Engineer: The target is a putative phage repressor from Brachyspira: MINEYNYKKEIGARLKLYRETQKYNQKDFSSKLGIKQESLSRYESGNQSVPDEIKLKLSKENVNIDWLITGKGDMFINNSKKMNNDSDFNIFDSSDKKENEEWHGIYSKYLLEDSEPVQETIQKNINLIKVINADMKSNNVIQIPNELKNYEGKLVAVIQKGDDMEPIIKDSSIVLCDTEGYQGAGMYVIKINNIYMVKRISIKPNYYIIKSDNKLYDSFEVHIDDEQLKIGGKVRFVANVFY

The starting nanobody, numbered sequentially along its chain, is: QVQLQESGGGLVQAGGSLRLSCAASGGTLSLQEMAWFRQAPGKAREFAAGIDLDDGSTDYEDSVKGRFTISRDNAKNTMYLQMNSLKPEDTAVYYCAARPFLIIYDESGEIQYLYWGKGTQVTVSS

Computed backbone of the complex, before any changes:
């Protein structure tokens, strides 16, 4: 097949253009399509073909599939409409996702602010990590110590919610962690039942011990076989915010 | 550190079958997805199949759908790719890849598969 990989990349680029034109980030758009965000990312990059069932969903969303596939014609089936007619029918209302999305929103900020290259702004003796507050539109950066420069590009920023890790981590503070999973006793970003939290973790035979540094919160144990526990990465840096 | 080791590649006749394995070790509780990518000679590396480690859902490239089956061991540390009805165009180096649930993006805005195996060769003769 001549130009087969260009074909996938071209379709992916038009899919991305449609999504951006409709003002969706990848997370919200993938949810609207009923797919994983990573699948949408593969479609848009051309690493995976857009499946026929997804093309059908796009057609129902007023996407001209001939345009998507060939680049010819208008992006929309019906341009006389309000191309955002689904906005009146928007089921991605923010109320349900806000309670968990503040943690998840931090992860997707680097996608949404692709227009500001962080490497061009890095000074010689400062390792800057792009950190976007919950608004997902800011190109905020955080300066990290040179001692952590080996982690440049390898840290994930999350915002601490609540006081359960006080006094060490204050509510609303920025927490940077790696993605290497359990690395011995220490503080970690974890996920239990799709809820993200920062906790102090240690291990016994058959159990992880999950502790809040704030003594008002009880510790608990999670069986090593519990598939609902994920241990993301070890906390490497905290930027505490005091109000 | 998460480490990935592929095995099971080899030479097979067209129409035959092959089973690839990918053993994961170190930090595996950080992982959200494991996947197989493949790279044919002179072509870009492309997604073949993936499995979500939380809910077990699977995804396939259209060209392999119905012929390839991705699965994992109940121990959650080994992923398999059962490849049936193999065609010469399936000839490629097959890579095991994994990504953490804490998403890291590259400069192009793509979700990074941070962990990769060294690859295993699959050759399908006509």
């Amino acid at each position: 097949m001549i130009n087969e990989y260009n074909y996938k990349k071209e379709i992916g680029a038009r899919l991305k253009l449609y999504r951006e034109t409709q003002k969706y980030n990848q997370k919200d758009f993938s949810s609207k399509l009923g797919i994983k965000q990573e699948s949408l990312s593969r479609y848009e990059s051309g690493n995976q073909s857009v499946p026929d069932e997804i093309k059908l969903k796009l057609s129902k969303e007023n996407v001209n599939i001939d345009w998507l596939i060939t680049g010819k014609g208008d992006m929309f089936i019906n341009n006389s409409k309000k191309m955002n007619n689904d906005s009146d029918f928007n089921i991605f209302d923010s109320s349900d996702k806000k309670e968990n999305e503040e943690w998840h929103g931090i992860y997707s900020k680097y996608l949404l602010e692709d227009s500001e290259p962080v490497q061009e702004t890095i000074q010689k003796n400062i390792n800057l990590i792009k950190v976007i507050n919950a608004d997902m539109k800011s190109n905020n950066v955080i300066q990290i110590p040179n001692e952590l420069k080996n982690y440049e590009g390898k840290l994930v920023a999350v915002i601490q919610k609540g006081d359960d890790m006080e006094p060490i981590i204050k509510d609303s503070s920025i927490v940077l962690c790696d993605t290497e999973g359990y690395q011995g006793a220490g503080m970690y970003v974890i996920k239990i039942n799709n809820i993200y939290m920062v906790k102090r973790i240690s291990i016994k035979p058959n159990y992880y011990i999950i502790k809040s540094d704030n003594k008002l919160y009880d510790s608990f144990e999670v069986h090593i076989d519990d598939e609902q526990l994920k241990i993301g990465g070890k906390v490497r840096f905290v930027a505490n915010v005091f109000y | 550190q998460v480490q990935l080791q592929e095995s099971g590649g080899g030479l097979v006749q067209a129409g035959g079958s092959l089973r690839l394995s990918c053993a994961a070790s170190g930090g595996t509780l950080s992982l959200q997805e494991m996947a197989w990518f493949r790279q044919a000679p002179g072509k870009a590396r492309e997604f073949a199949a993936g499995i979500d480690l939380d809910d077990g859902s699977t995804d396939y490239e259209d060209s392999v759908k119905g012929r390839f089956t991705i699965s994992r061991d109940n121990a959650k540390n080994t992923m398999y790719l059962q490849m049936n009805s193999l065609k010469p165009e399936d000839t490629a180096v097959y890579y095991c890849a994994a990504r953490p649930f804490l998403i890291i993006y590259d400069e192009s805005g793509e979700i990074q598969y941070l962990y990769w195996g060294k690859g295993t060769q699959v050759t399908v003769s006509s």

Analyst: All structures and binding outcomes here come from computed predictions, not measurements.

Engineer: Tell me plainly whether serine in place of the binder's Asp59, in CDR2, helps or harms binding.

Analyst: It is predicted to harm it. Aspartate forms a salt bridge with target Arg42 and hydrogen bonds with target Ser39 and Gln48. The serine design has no reliable placement on the target, so its contacts are unclear. The starting design stays.

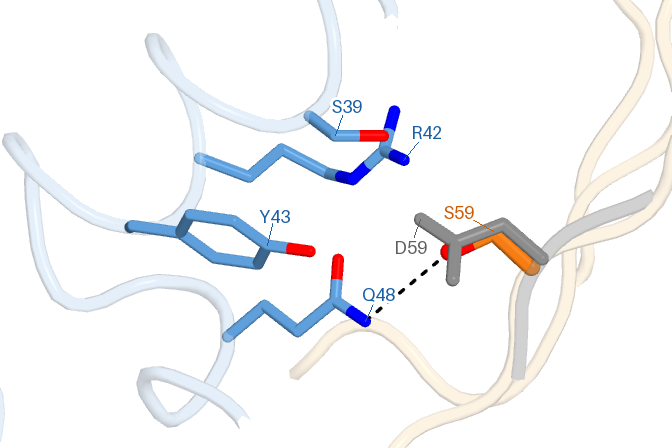
Serine (orange) in place of binder Asp59 (gray), with target Ser39, Arg42, Tyr43 and Gln48 in blue. Only one of the repeated predictions is pictured each time, with dashes for its possible hydrogen bonds; the text counts only contacts that most of the models share.

Engineer: Does isoleucine in place of Leu53, in CDR2, improve binding, or is it a liability?

Analyst: Neither; it's predicted to be neutral. Both side chains only graze target Lys230, and leucine stays.

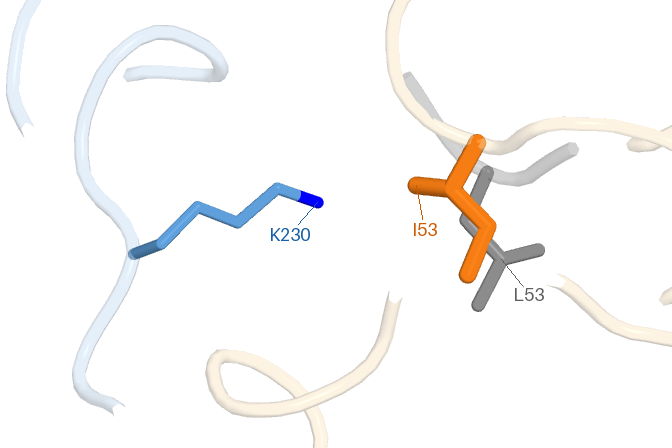
Isoleucine in place of binder Leu53, with target Lys230.

Engineer: How would asparagine in place of Leu29, in CDR1, change engagement with the target?

Analyst: It strengthens predicted engagement, making this the best design so far. Leucine rests against target Tyr208 and Ile231, with a backbone hydrogen bond to the latter. Asparagine only brushes those residues, Leu229 and Lys230, so the contacts don't explain the gain.

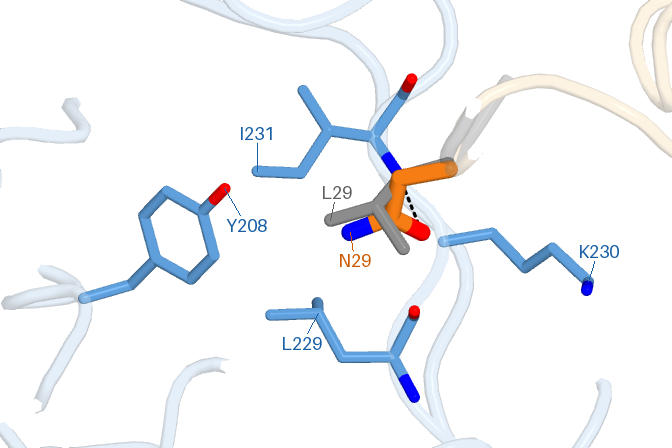
Asparagine in place of binder Leu29, with target Tyr208, Leu229, Lys230 and Ile231.

Engineer: Would you expect glycine in place of Gln32, in CDR1, to help that design engage the target?

Analyst: Yes, it's expected to help, and it carries forward with Asn29. Glutamine by now scarcely reaches target Lys191, and glycine makes no lasting contact. However, binder Asn29 gains the backbone bond to target Ile231, binder Ser57 hydrogen-bonds to target Lys36, and binder Ile103 meets target Glu38. Glycine's flexibility may let the loops settle better.

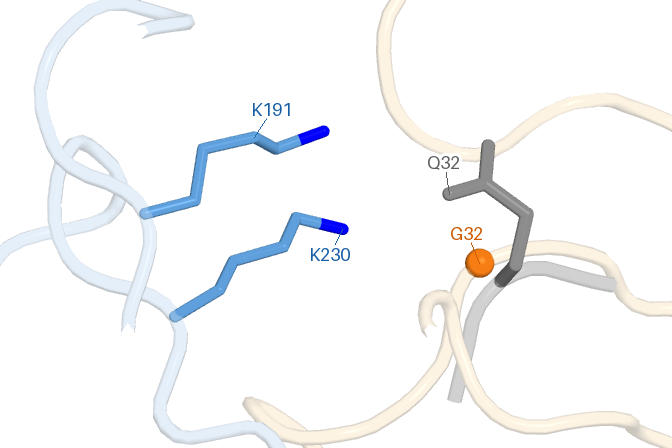
Glycine in place of binder Gln32, with target Lys191 and Lys230.

Engineer: On this new background, what is the expected affinity change for serine in place of Asp59?

Analyst: A predicted decrease, so aspartate stays. Serine hydrogen-bonds to target Arg42 and Gln48, but lacks the salt bridge and the bond to target Ser39. Binder Glu110 also loses its bond to target Asn47. A neutral hydroxyl seems a poor substitute for a negative charge beside arginine.

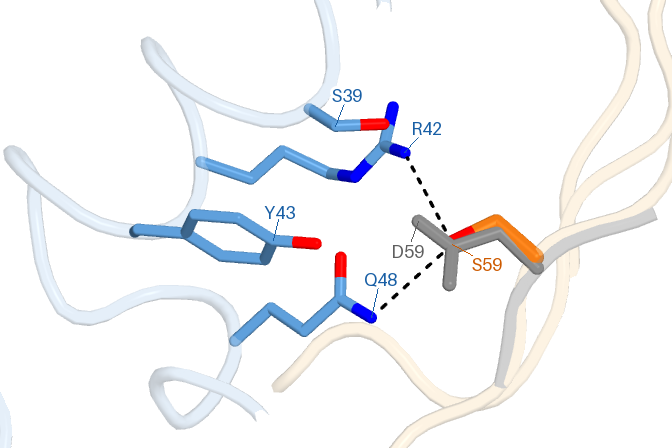
Serine in place of binder Asp59, with target Ser39, Arg42, Tyr43 and Gln48.

Engineer: Tell me plainly whether histidine in place of Ser30, in CDR1, helps or harms binding.

Analyst: Neither, really, by the prediction. Serine touches the target only lightly, while histidine lies against target Glu180 and Gly181. Binder Asn29 trades its backbone pairing for side-chain bonds to the backbone of target Leu229 and Ile231. These changes bring no evident net benefit, and serine stays.

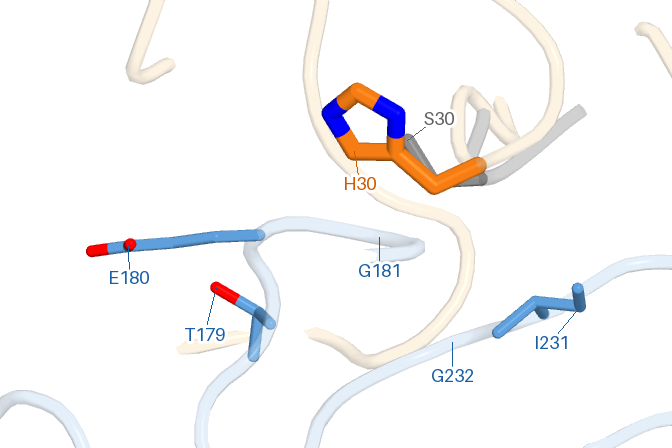
Histidine in place of binder Ser30, with target Thr179, Glu180, Gly181, Ile231 and Gly232.

Engineer: Does alanine in place of Leu31, in CDR1, improve binding, or is it a liability?

Analyst: It's modelled as neutral, and isn't kept. The backbone bond to target Lys230 fades to a light touch, and binder Asn29 loses its bond to target Ile231. A new hydrogen bond from binder Tyr115 to target Glu180 may compensate.

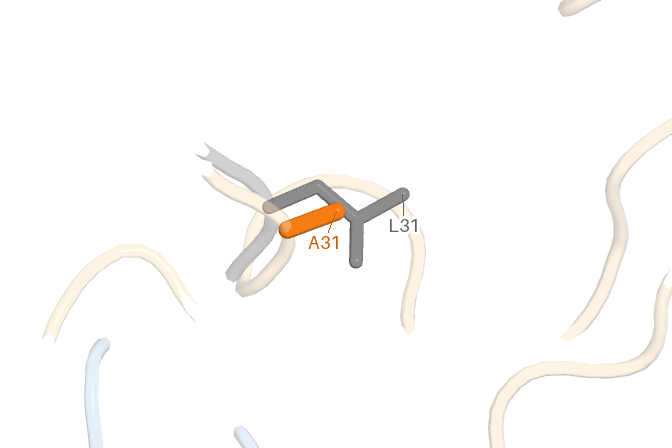
Alanine in place of binder Leu31, with no target residue near enough to draw.

Engineer: How would methionine in place of Leu53, in CDR2, change engagement?

Analyst: It weakens predicted engagement, so leucine remains. Methionine skims target Lys230 just as leucine and isoleucine do, and binder Lys43 even gains a salt bridge with target Glu4. The contacts leave this loss unexplained.

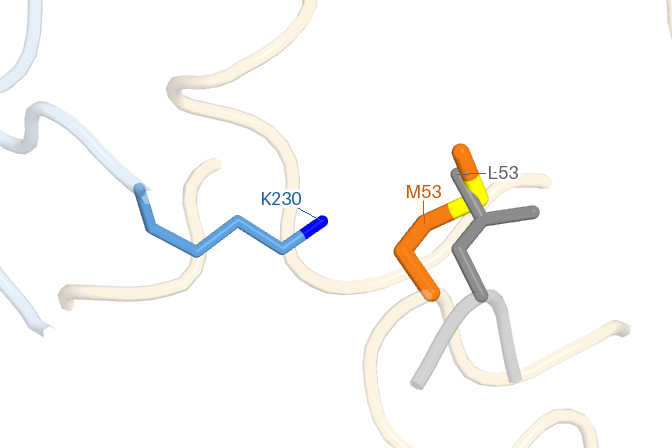
Methionine in place of binder Leu53, with target Lys230.

Engineer: Would you expect methionine in place of the binder's Asp59 to help?

Analyst: No, it's expected to hinder engagement, and is dropped. Methionine only brushes target Ser39 and Arg42, with none of aspartate's polar bonds. Together with serine, this suggests that the site favors a carboxylate.

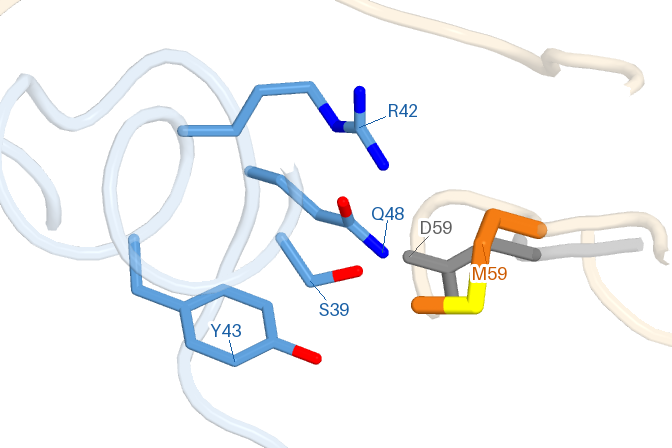
Methionine in place of binder Asp59, with target Ser39, Arg42, Tyr43 and Gln48.

Engineer: What is the expected affinity change for proline in place of Ser108, in CDR3?

Analyst: A computed decrease, so serine stays. Its backbone hydrogen bond to target Lys16 gives way to simple packing. Binder Ile103 also loses contact with target Glu38, and binder Glu110 its bond to target Asn47. Proline's ring may restrict the loop unfavorably.

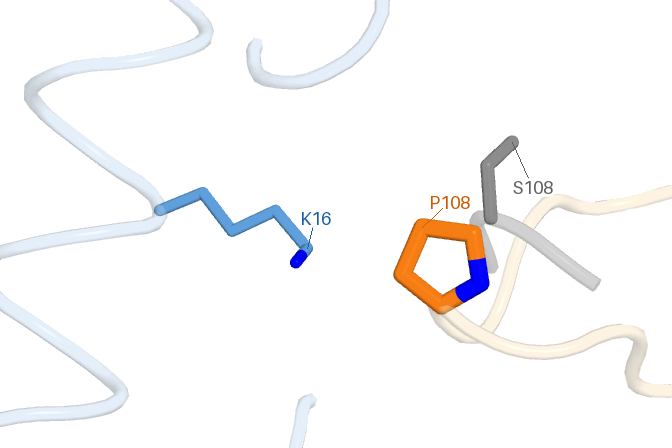
Proline in place of binder Ser108, with target Lys16.

Engineer: Tell me plainly whether glutamine in place of Asp52, in CDR2, helps or harms binding.

Analyst: It harms predicted binding, and isn't kept. Aspartate forms a salt bridge with target Lys36, though it sits near the like-charged Glu38. Glutamine merely leans on that lysine. Binder Asp54 also loses its bridges to target Lys191 and Lys230, and binder Leu31 its backbone bond to the latter. These losses probably outweigh any relief from repulsion.

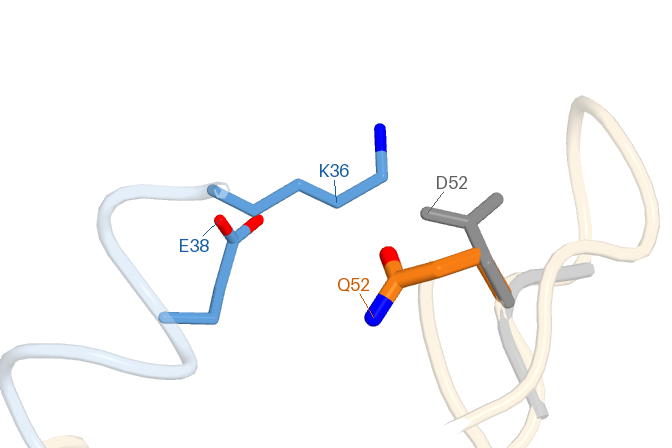
Glutamine in place of binder Asp52, with target Lys36 and Glu38.

Engineer: Does arginine in place of Tyr105, in CDR3, improve binding, or is it a liability?

Analyst: Neither, in the prediction, so tyrosine remains. Both hydrogen-bond to target Gln37. Arginine exchanges packing against target Gln37 and Ser41 for a bond to target Gln26, which loses its bond with binder Gly109. Gains and losses appear to cancel.

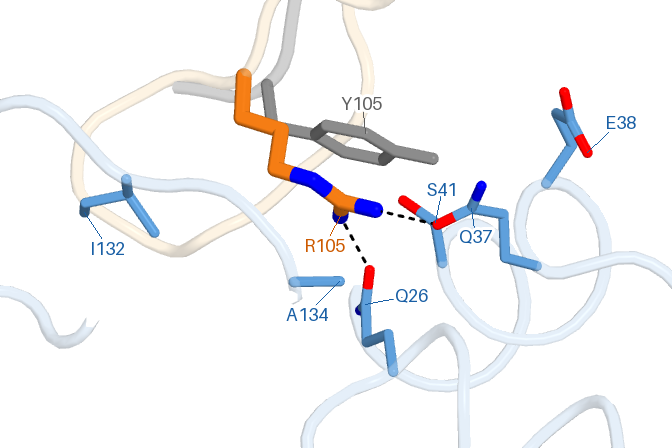
Arginine in place of binder Tyr105, with target residues including Gln26, Gln37, Glu38 and Ser41.

Engineer: How would arginine in place of Leu102, in CDR3, change engagement?

Analyst: It greatly weakens predicted engagement, so leucine stays. Leucine nestles against target Val189, Tyr196 and Gly232. Arginine instead contacts target Thr179 and forms a salt bridge with target Glu180. The binder shifts, and its Asp54 loses the bridge to target Lys230. The largely hydrophobic patch probably cannot accommodate a long, charged side chain.

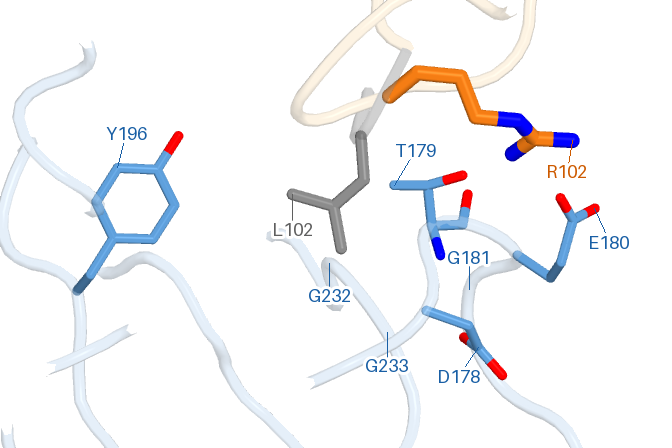
Arginine in place of binder Leu102, with target residues including Thr179, Glu180, Tyr196 and Gly232.

Engineer: Would you expect leucine in place of Ile111, in CDR3, to help the binder engage?

Analyst: Yes, it's predicted to help, and it is kept. Both residues sit against target Glu38 and bond through their backbone to target Ser41, while leucine gives up the packing against that serine. Its different branching may fit better, but the contacts show no clear cause.

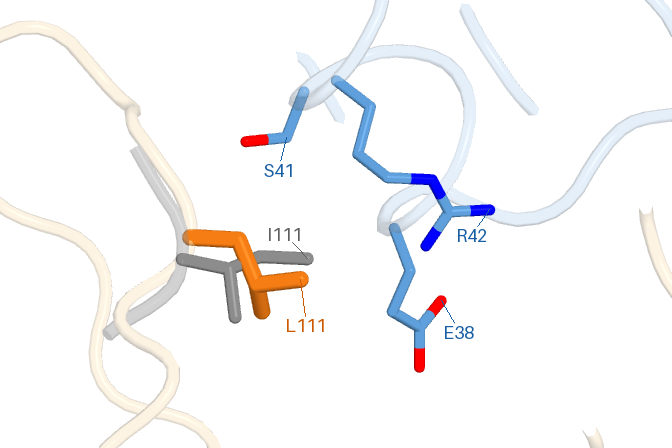
Leucine in place of binder Ile111, with target Glu38, Ser41 and Arg42.

Engineer: Which design is best overall?

Analyst: The one combining Asn29, Gly32 and Leu111, predicted to bind far better than the start: QVQLQESGGGLVQAGGSLRLSCAASGGTNSLGEMAWFRQAPGKAREFAAGIDLDDGSTDYEDSVKGRFTISRDNAKNTMYLQMNSLKPEDTAVYYCAARPFLIIYDESGELQYLYWGKGTQVTVSS

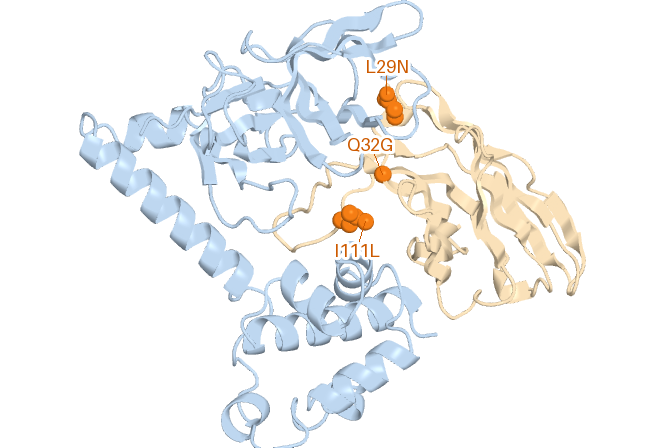
The final complex, with the target pale blue, the binder pale orange and the substituted side chains as orange spheres.

Engineer: What does this target want from a binder?

Analyst: The predictions favor an acidic CDR2, with Asp59 facing target Arg42, and Asp52, Asp54 and Asp55 facing target lysines. In CDR3 they favor hydrophobic Leu102, which shares the patch around target Tyr196 and Gly232 with Phe101. Framework Glu46 and Glu61 pair with target Lys8, and framework Phe47 lies against target Arg42. Among these binder positions, only 52, 59 and 102 are tested by substitution.

The predictions also prefer asparagine at binder position 29, glycine at 32 and leucine at 111, although none adds a direct contact. Positions 30, 31 and 105 tolerate the substitutions tried, as 53 does isoleucine. They disfavor removing the charge at 52 or 59, methionine at 53, proline at 108 and, above all, arginine at 102.